# An antibody Fv against the strand edge of a bacterial glycosyltransferase

The binder covers an exposed β-strand, the helix beside it and the loop that follows the strand on a bacterial glycosyltransferase family 2 protein. This surface mixes glutamates with hydrophobic side chains, and the loop carries positive charge. Nothing here rests on binding measurements; every structure and effect is predicted.

Target sequence: MTEQHPLVSIVIPCYNHAQFVQETIQSVIDQDYENIELIIIDDGSKDNSVEVIQEMIPACEERFVRFEFRYRPNKGLCATLNEALEWCEGEYFSPIASDDILISHKTRKQVCL

Starting Fv, heavy chain (HC) and light chain (LC): VH: EVQLVESGGNLVQPGGSLRLSCEVSGFDVSIYAMSWVRQAPGQGLEWLSIIRFDGKTKYAESVKDRFTISRPDSKNTLYLQMNSLRAEDTGTYFCARHDQSYLGALDVWGQGTTVTVSS VL: DIQMTQSPSSLSASVGDRVTITCQASQDISYKLNWYQQKPGKAPKLLIYGASNLQTGVSSKFSGSGSGTHFTLTISSLQPEDIATYYCQQSHSHLSSFGGGTKVEIK

Backbone model:
């Protein structure tokens, strides 16, 4: 039986970061905090971002308690973050740039205040 | 409200052509992937074609080279051009919208338009 | 191409019965399986997406489960308004495909 911990919503907005976004996703997978939902929204990338994100989907489906990936024409970062917020159900919210990396214990420390 | 309304279904001779229309209201058709799905009388659903928001298209083998899906940006309308029609193309034709999730669900459907290819 | 095998092809059940419909994929499709209801003379309607997620506005008497190659749709208590044909659809491949359908009737 899993102890109940607050749900954390992690959001990755992505635009033209094919060479980085897999490392960003992997760093969220590698968090030592279990109760994570992840949404990735590709904001109309013109590079191979969508394709390389799709390669990570099986790992995301296995790792996260809830997972979503969306891709659609560009609307800008603010619109993308607001769209992700409407999907999120977590008590804590953490947006991460698609070229950024989380240290493995960061999510646990955010929950502990 | 989000709606899809198909039209253009008709009685056609084998070898003939038809163009189906799907009028879209309540959303911008150019930002979604859209599909055509058909159903022969008394039969199941058959996916035919998709057009993505970036304009890329795919077709089921049964209609490849005969059917063309299109979406002119100025009209908020989806089309299916059907050429070289055969008796087995008889059925009800639905347009449907894919949501933007990777799960690819067809979350909005039109009521269908009926095509009869007499033989 | 991914083949979707749906069973049974038809069934009859009494009002209030629990009904289970199965769908099998010819290869692993993860959770990329959607369920649709089509009432006689009507367009299909999305019920379940991603194997188990209930579409907004759909009754919670419908539930989905499964992953990989085997999936089920359950109707917890069959009512006359549930007379319909139910279809599964895989969305794993860009060349999507539907199962053959399951026609549900009341005895």
């Amino acid at each position: 039986m899993t102890e109940q911990h607050p749900l954390v919503s992690i959001v990755i907005p992505c635009y033209n970061h094919a060479q980085f976004v897999q490392e960003t996703i992997q760093s969220v997978i590698d968090q030592d905090y279990e109760n994570i939902e992840l949404i990735i929204i590709d904001d109309g990338s013109k590079d191979n971002s969508v394709e390389v994100i799709q390669e990570m989907i099986p790992a995301c489906e296995e790792r996260f308690v809830r997972f979503e990936f969306r891709y659609r024409p560009n609307k800008g970062l603010c619109a993308t973050l607001n769209e992700a917020l409407e999907w999120c159900e977590g008590e804590y919210f953490s947006p991460i740039a698609s070229d950024d990396i989380l240290i493995s214990h960061k999510t646990r420390k955010q929950v502990c205040l | 409200e989000v709606q899809l309304v198909e039209s253009g279904g008709n009685l056609v001779q084998p070898g003939g052509s038809l163009r189906l229309s799907c009028e879209v209201s309540g959303f911008d058709v150019s930002i979604y992937a859209m599909s055509w799905v058909r159903q022969a009388p008394g039969q199941g659903l058959e996916w035919l074609s998709i057009i993505r928001f970036d304009g890329k298209t795919k077709y089921a083998e049964s209609v490849k080279d005969r059917f063309t899906i299109s979406r002119p940006d100025s009209k908020n309308t989806l089309y299916l051009q059907m050429n070289s029609l055969r008796a087995e193309d008889t059925g009800t034709y639905f347009c449907a919208r894919h949501d933007q999730s990777y799960l690819g669900a067809l979350d909005v459907w039109g009521q269908g338009t009926t095509v009869t290819v007499s033989s | 191409d991914i083949q979707m095998t749906q069973s049974p092809s038809s069934l009859s059940a009494s009002v209030g019965d629990r009904v289970t419909i199965t769908c099998q994929a010819s290869q692993d499709i993860s959770y990329k399986l959607n369920w649709y209801q089509q009432k006689p003379g009507k367009a299909p309607k999305l019920l379940i997406y991603g194997a188990s997620n209930l579409q907004t506005g759909v009754s919670s008497k419908f539930s989905g489960s499964g992953s990989g190659t085997h999936f089920t749709l359950t109707i917890s208590s069959l009512q006359p308004e549930d007379i319909a044909t139910y279809y599964c659809q895989q969305s794993h491949s860009h060349l999507s495909s539907f199962g053959g359908g399951t026609k549900v009737e009341i005895k």

Numbering is sequential along each chain. Each mutant is made from, and compared with, the template, meaning the best design so far. Its substitutions carry forward only if it becomes the new template.

## The target strand and its surroundings

The first mutant combines HC I31L and HC S101R. HC I31, in CDR-H1, rests against target P73, and HC S101, in CDR-H3, hydrogen-bonds to target E68. With these substitutions, predicted binding weakens sharply, and the Fv has no reliable placement. Arginine could in principle pair with the glutamate, but it is much longer than serine and may meet target R70. The leucine could also be responsible.

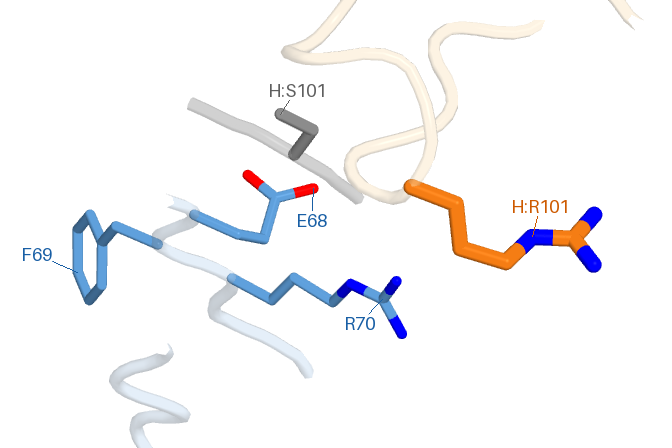
HC S101R is overlaid on the template pose near target E68, F69 and R70, with the old side chain gray, the new one orange and target residues blue. These views use one predicted model apiece and draw its polar contacts as dashes; only those that persist from model to model count as bonds in the text.

LC N53R changes a CDR-L2 residue that has no persistent contact with the target. Once it is in place, the Fv is predicted to bind far more loosely. No dependable pose emerges. Repulsion from nearby target R66 is possible, though the contacts do not establish a cause.

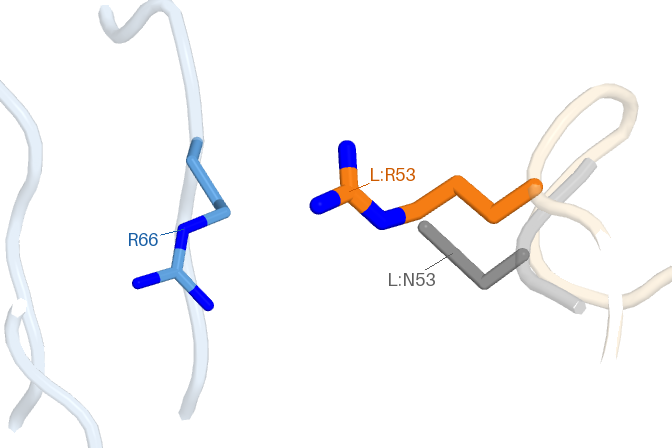
LC N53R is shown with target R66.

HC I31V shortens the side chain against target P73, while HC Q100K replaces a CDR-H3 residue that lies along target R72 and makes a backbone hydrogen bond with target Y71. For this pair, the modelled consequence is much worse binding, with an uncertain pose. Lysine may be unwelcome beside target R72 and K75, and valine may cover the proline less well, but the effects cannot be separated.

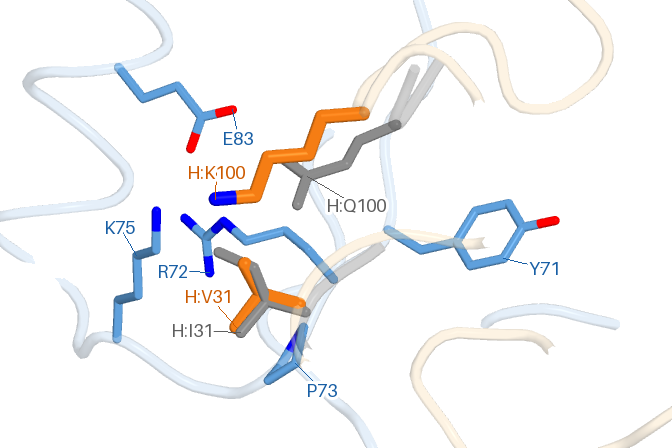
HC Q100K and HC I31V are overlaid on the template pose with target Y71, R72, P73, K75 and E83.

## The helix face and the neighbouring binder loops

LC Y31K replaces a CDR-L1 tyrosine that only grazes target E61. Computed binding shows a loss relative to the template, and the complex is poorly defined. A lysine near a glutamate looks attractive, but opposite charges need not form a salt bridge, and in this background the exchange does not appear to pay.

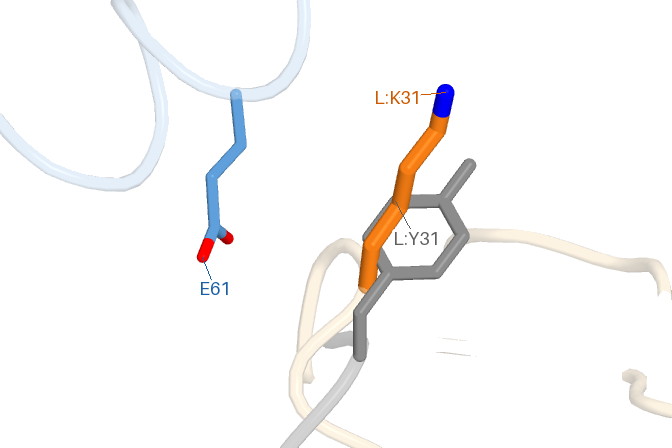
LC Y31K is shown with target E61.

The next mutant pairs LC Y31K, at that light contact with target E61, with HC Q100G, at the position touching target Y71 and R72. With both, predicted binding weakens greatly and no pose is trustworthy. The loss exceeds that of LC Y31K alone, which implicates the glycine. It removes the side chain beside target R72 and probably loosens the backbone that pairs with the strand.

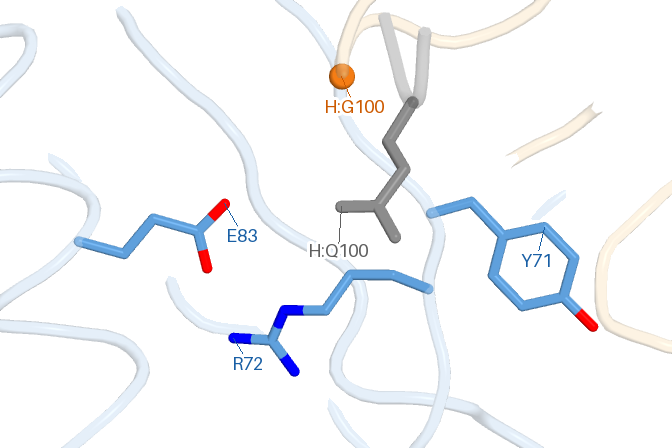
HC Q100G is shown with target Y71, R72 and E83.

HC K56P in CDR-H2 and LC S91T in CDR-L3 alter residues without lasting target contacts. Once they are introduced, the Fv is expected to bind more loosely, and its position is unresolved. The contacts offer no explanation, although proline and β-branched threonine can each change a loop's shape.

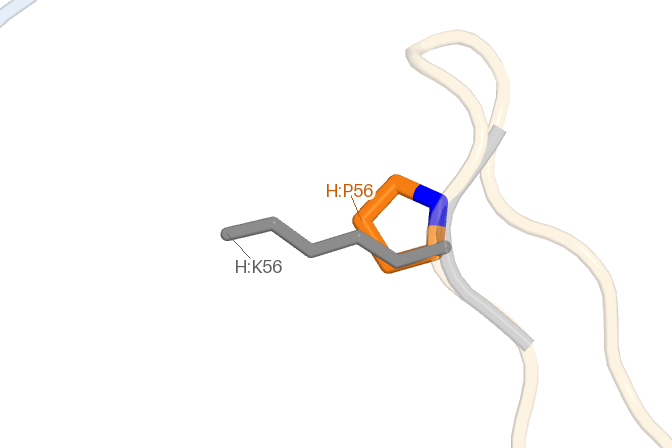
HC K56P is shown, with no target residue close enough to draw.

## The patch between helix and strand

HC S30G removes a side chain that brushes target P73, and HC Y102V replaces the centre of the CDR-H3 contact. That tyrosine nestles against target I57, E61, F67, E68 and F69, hydrogen-bonds to E61 and pairs its backbone with F69. The predicted consequence is far worse binding, without a credible pose. Valine probably cannot span this patch, though the glycine may contribute.

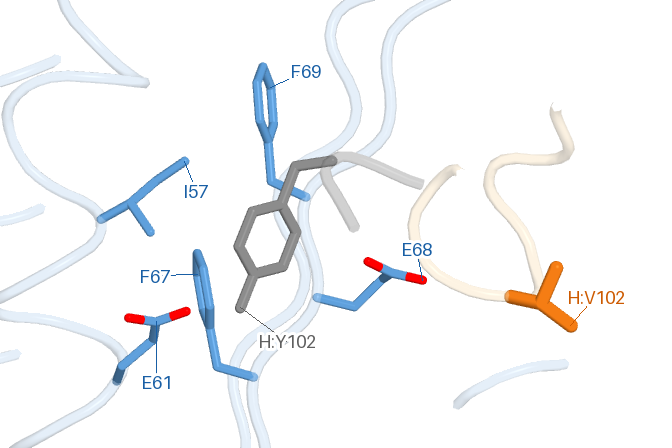
HC Y102V is overlaid on the template pose with target I57, E61, F67, E68 and F69.

HC Y102M changes the same central tyrosine, together with LC S30H, whose serine also hydrogen-bonds to target E61. Modelled binding shows a large loss against the template, and the Fv finds no settled position. Methionine is hydrophobic but lacks both ring and hydroxyl, and histidine is bulkier than serine. The pair may therefore disrupt hydrogen bonding to target E61 from both chains.

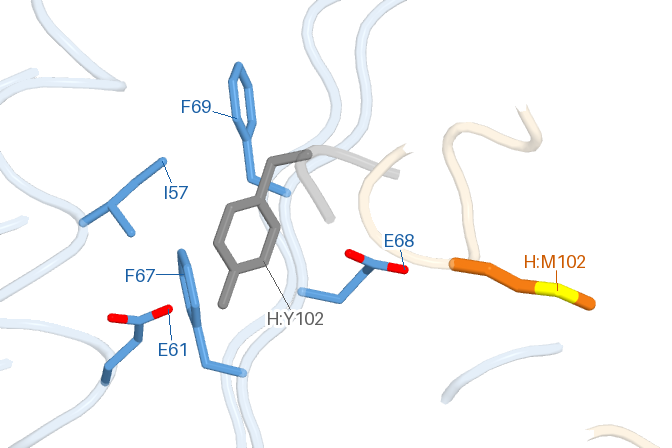
HC Y102M is overlaid on the template pose with target I57, E61, F67, E68 and F69.

## CDR-H1 and the target loop

HC A33G removes a methyl group from a residue that makes no regular target contact. With this substitution, predicted binding falls steeply and the pose is unreliable. No lost contact accounts for it; the alanine may support the surrounding binder loops.

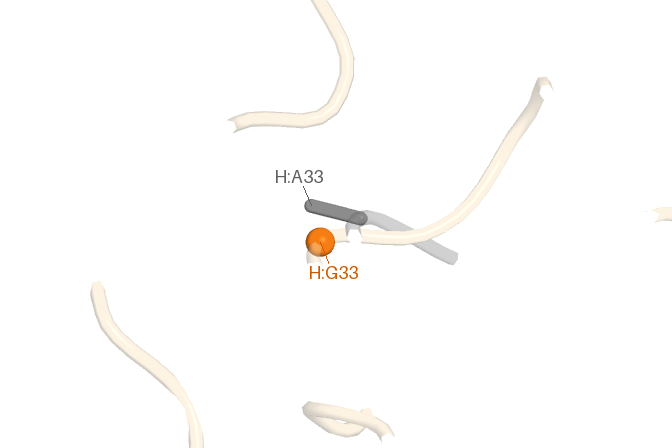
HC A33G is shown, with no target residue within drawing range.

HC S30D and HC I31E put adjacent acids where serine skims target P73 and isoleucine leans on it. Once both are present, the Fv is computed to bind much more loosely, with no convincing placement. Target K75 is close, but any attraction to it seems insufficient here. Neither acid can be blamed individually.

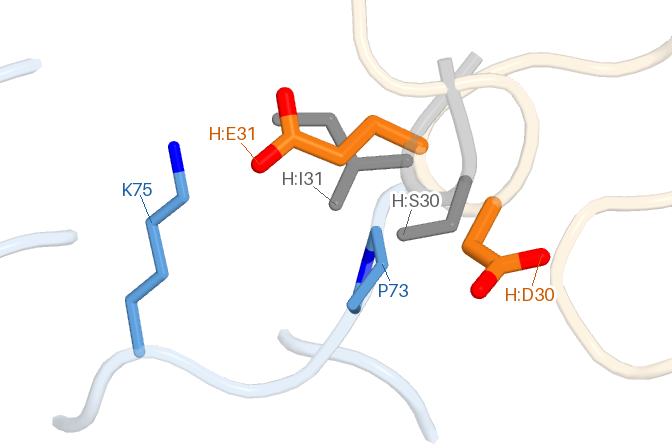
HC I31E and HC S30D are shown with target P73 and K75.

## Aromatic contacts and their flanks

HC Y102V now comes alone, replacing the tyrosine that bridges target I57 and E61 to the strand around F69. Its predicted consequence is a severe loss of binding, again with an undefined pose. The valine is thus enough for a large loss without HC S30G. It can still offer backbone hydrogen bonds, so the missing ring and hydroxyl are the likely cause.

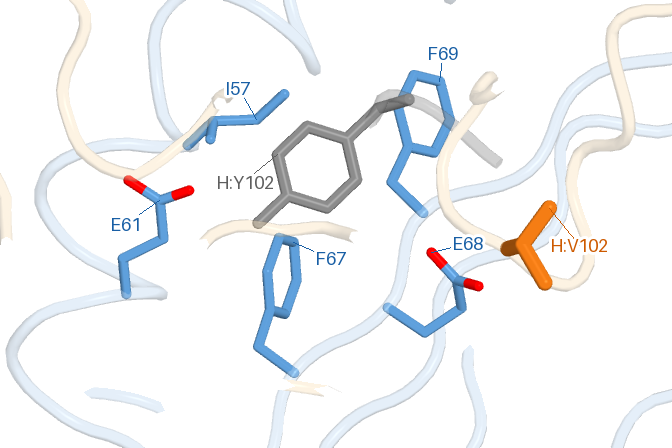
HC Y102V alone is overlaid on the template pose with target I57, E61, F67, E68 and F69.

HC I31D replaces the isoleucine against target P73, and LC K32Q neutralizes a lysine in marginal contact with target I57 and E61. Computed binding is far below that of the template, and the arrangement of the complex is uncertain. Removing positive charge near target E61 is a plausible cost, but this mutant cannot separate it from the effect of the aspartate.

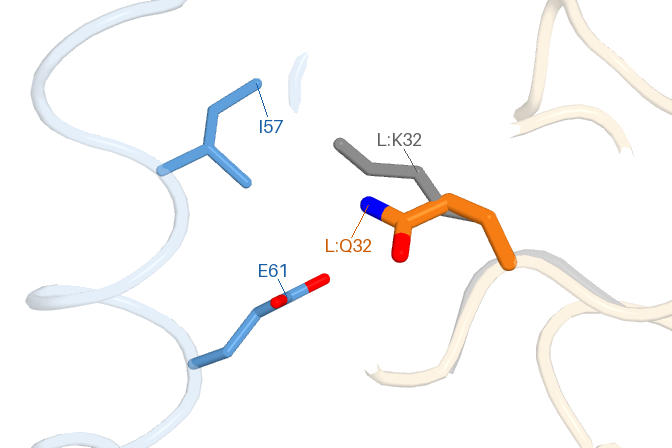
LC K32Q is overlaid on the template pose with target I57 and E61.

HC Y102L puts a larger aliphatic residue than valine in place of the tyrosine at target I57, E61 and the strand. With leucine, predicted binding weakens drastically and no firm pose appears. Taken with valine and methionine, this suggests that hydrophobicity is not enough: the patch seems to suit a flat ring with a polar tip.

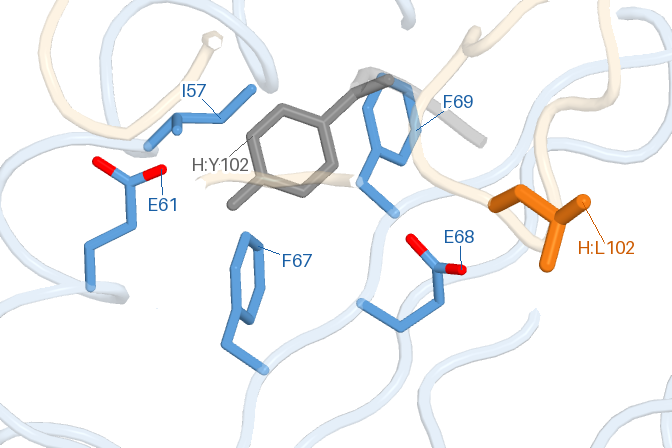
HC Y102L is overlaid on the template pose with target I57, E61, F67, E68 and F69.

HC F53Y adds a hydroxyl to the CDR-H2 ring that sits against target Y71, R72 and P73. Once it is added, the Fv is predicted to bind more loosely, and its placement is doubtful. The ring is retained, so the hydroxyl may lack room or a hydrogen-bond partner.

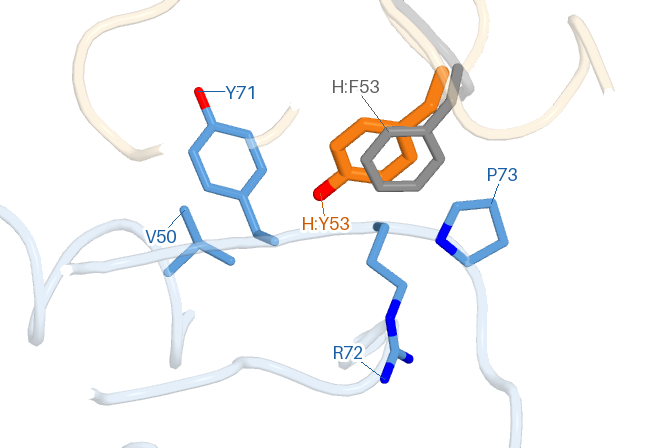
HC F53Y is overlaid on the template pose with target V50, Y71, R72 and P73.

HC I31Y enlarges the residue against target P73, while LC K32R replaces the lysine that just reaches target I57 and E61. The modelled consequence is improved binding, and this mutant becomes the template. HC Y31 contacts target R72, P73 and K75, and LC R32 forms a salt bridge with target E61. The broader ring and the guanidinium's ability to engage a carboxylate may both help, but neither is isolated.

Elsewhere, HC R52 meets target Y71, HC D54 hydrogen-bonds to it, and HC S101 settles against target E68. HC Q100 loses its contact with target R72, and HC Y102 gives up target I57 and its hydrogen bond to E61.

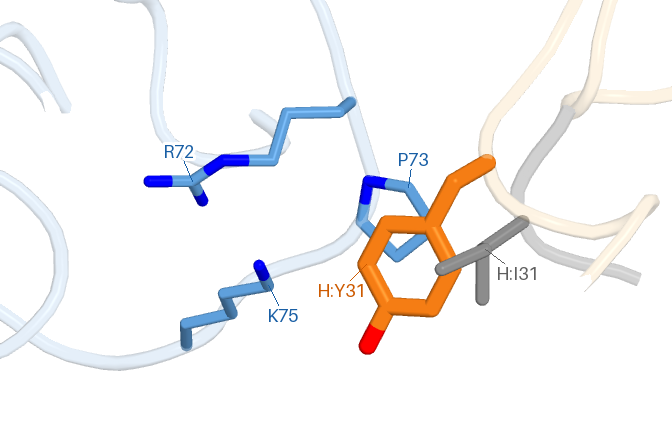
HC I31Y is shown with target R72, P73 and K75.

## CDR-H3 and the rim of the interface

HC G104K adds a long, charged side chain at a CDR-H3 position with no sustained target contact. Predicted binding shows a large loss relative to the new template, with no reliable pose. The contacts do not explain this; the loop may need glycine's small size or backbone freedom.

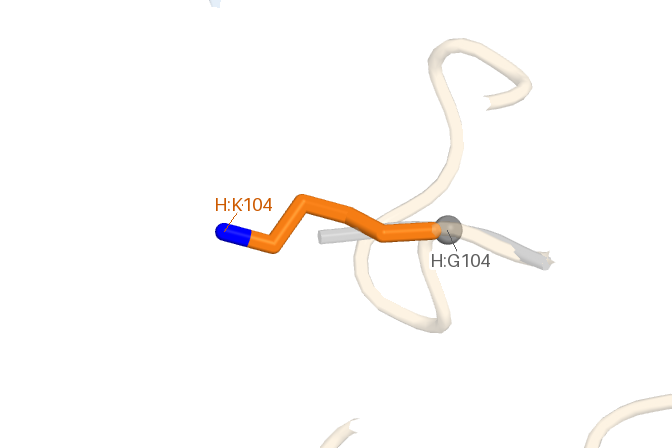
HC G104K is overlaid on the template pose, with no target residue near enough to draw.

HC H98P changes a CDR-H3 residue that does not engage the target, and LC Y31K replaces a tyrosine that now rests against target E61. With both, predicted binding improves, and this mutant becomes the template. Neither new residue holds a target contact. However, HC R52 gains a salt bridge with target E51, and HC Q100 recovers its backbone bond with target Y71 and its contact with R72. Contacts lapse between HC Y31 and target R72, HC S101 and target E68, and HC Y102 and target V50.

Proline may steady CDR-H3 for strand pairing. LC Y31K was unfavorable alone in the starting design, but the background has changed, so the proline cannot take sole credit.

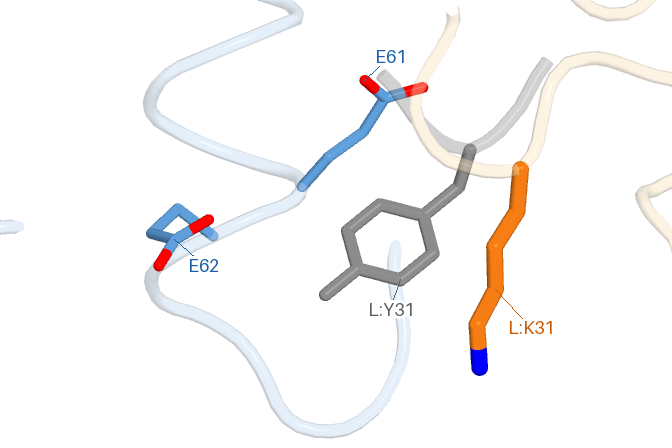
LC Y31K is shown with target E61 and E62.

HC Y31D replaces the tyrosine lying against target P73 and K75. Once it is in place, the Fv is predicted to bind more tightly, and the mutant becomes the template. The aspartate only skims target P73, so direct contacts do not explain the gain. It may complement the positive charge of target R72 and K75, although no salt bridge appears. The earlier losses with an acid here involved a different background and a second substitution, so context probably matters.

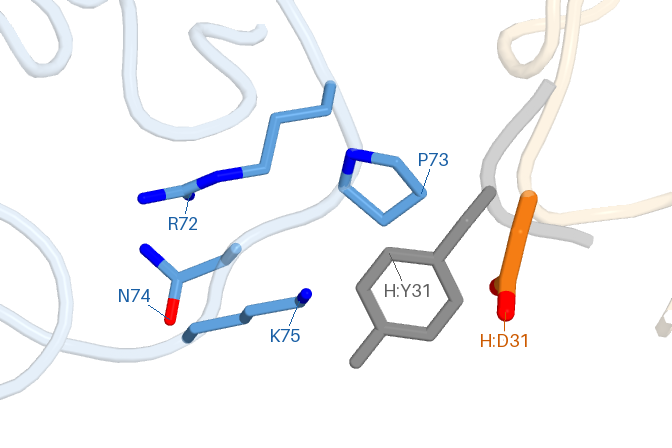
HC Y31D is shown with target R72, P73, N74 and K75.

## What this surface asks of a binder

The best design differs from the start by HC I31D, HC H98P, LC Y31K and LC K32R. It is predicted to bind far better, and its interface is modelled with confidence.

Final sequence: VH: EVQLVESGGNLVQPGGSLRLSCEVSGFDVSDYAMSWVRQAPGQGLEWLSIIRFDGKTKYAESVKDRFTISRPDSKNTLYLQMNSLRAEDTGTYFCARPDQSYLGALDVWGQGTTVTVSS VL: DIQMTQSPSSLSASVGDRVTITCQASQDISKRLNWYQQKPGKAPKLLIYGASNLQTGVSSKFSGSGSGTHFTLTISSLQPEDIATYYCQQSHSHLSSFGGGTKVEIK

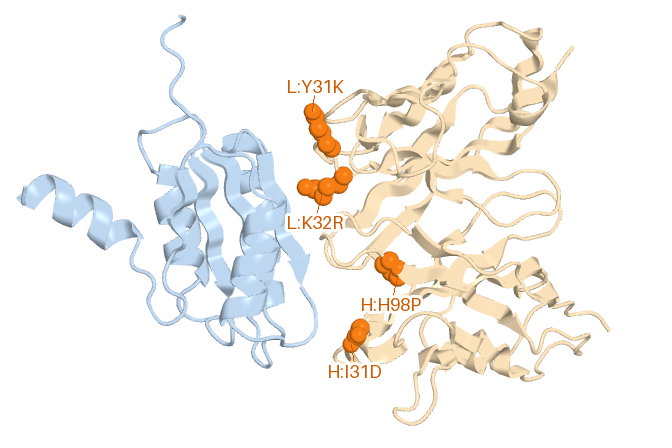
The final complex has the target in pale blue and the binder in pale orange, with side chains that differ from the start as orange spheres.

The predictions favor a CDR-H3 that pairs its backbone with target F69 and Y71. Tyrosine at HC 102 covers the patch around target I57 and F67 and hydrogen-bonds to E61. Serine at HC 101 bonds to target E68, and glutamine at HC 100 lies along target R72. Phenylalanine at HC 53 covers target G44 and Y71 through P73.

Around this core, the favored design meets the helix glutamates with basic and polar side chains. LC R32 and LC S30 engage target E61, while HC R52 and HC K56 form salt bridges with target E51. LC H92 touches target I57, and LC H94 stacks against and hydrogen-bonds to target Y71. In this background, aspartate is preferred to tyrosine at HC 31, beside the basic target loop.

The predictions argue against aliphatic residues at HC 102, tyrosine at HC 53, and glycine at HC 33 and probably HC 100. They also disfavor positive charge placed without a clear partner at LC 53 or HC 104, even though the original residues there make no lasting target contact.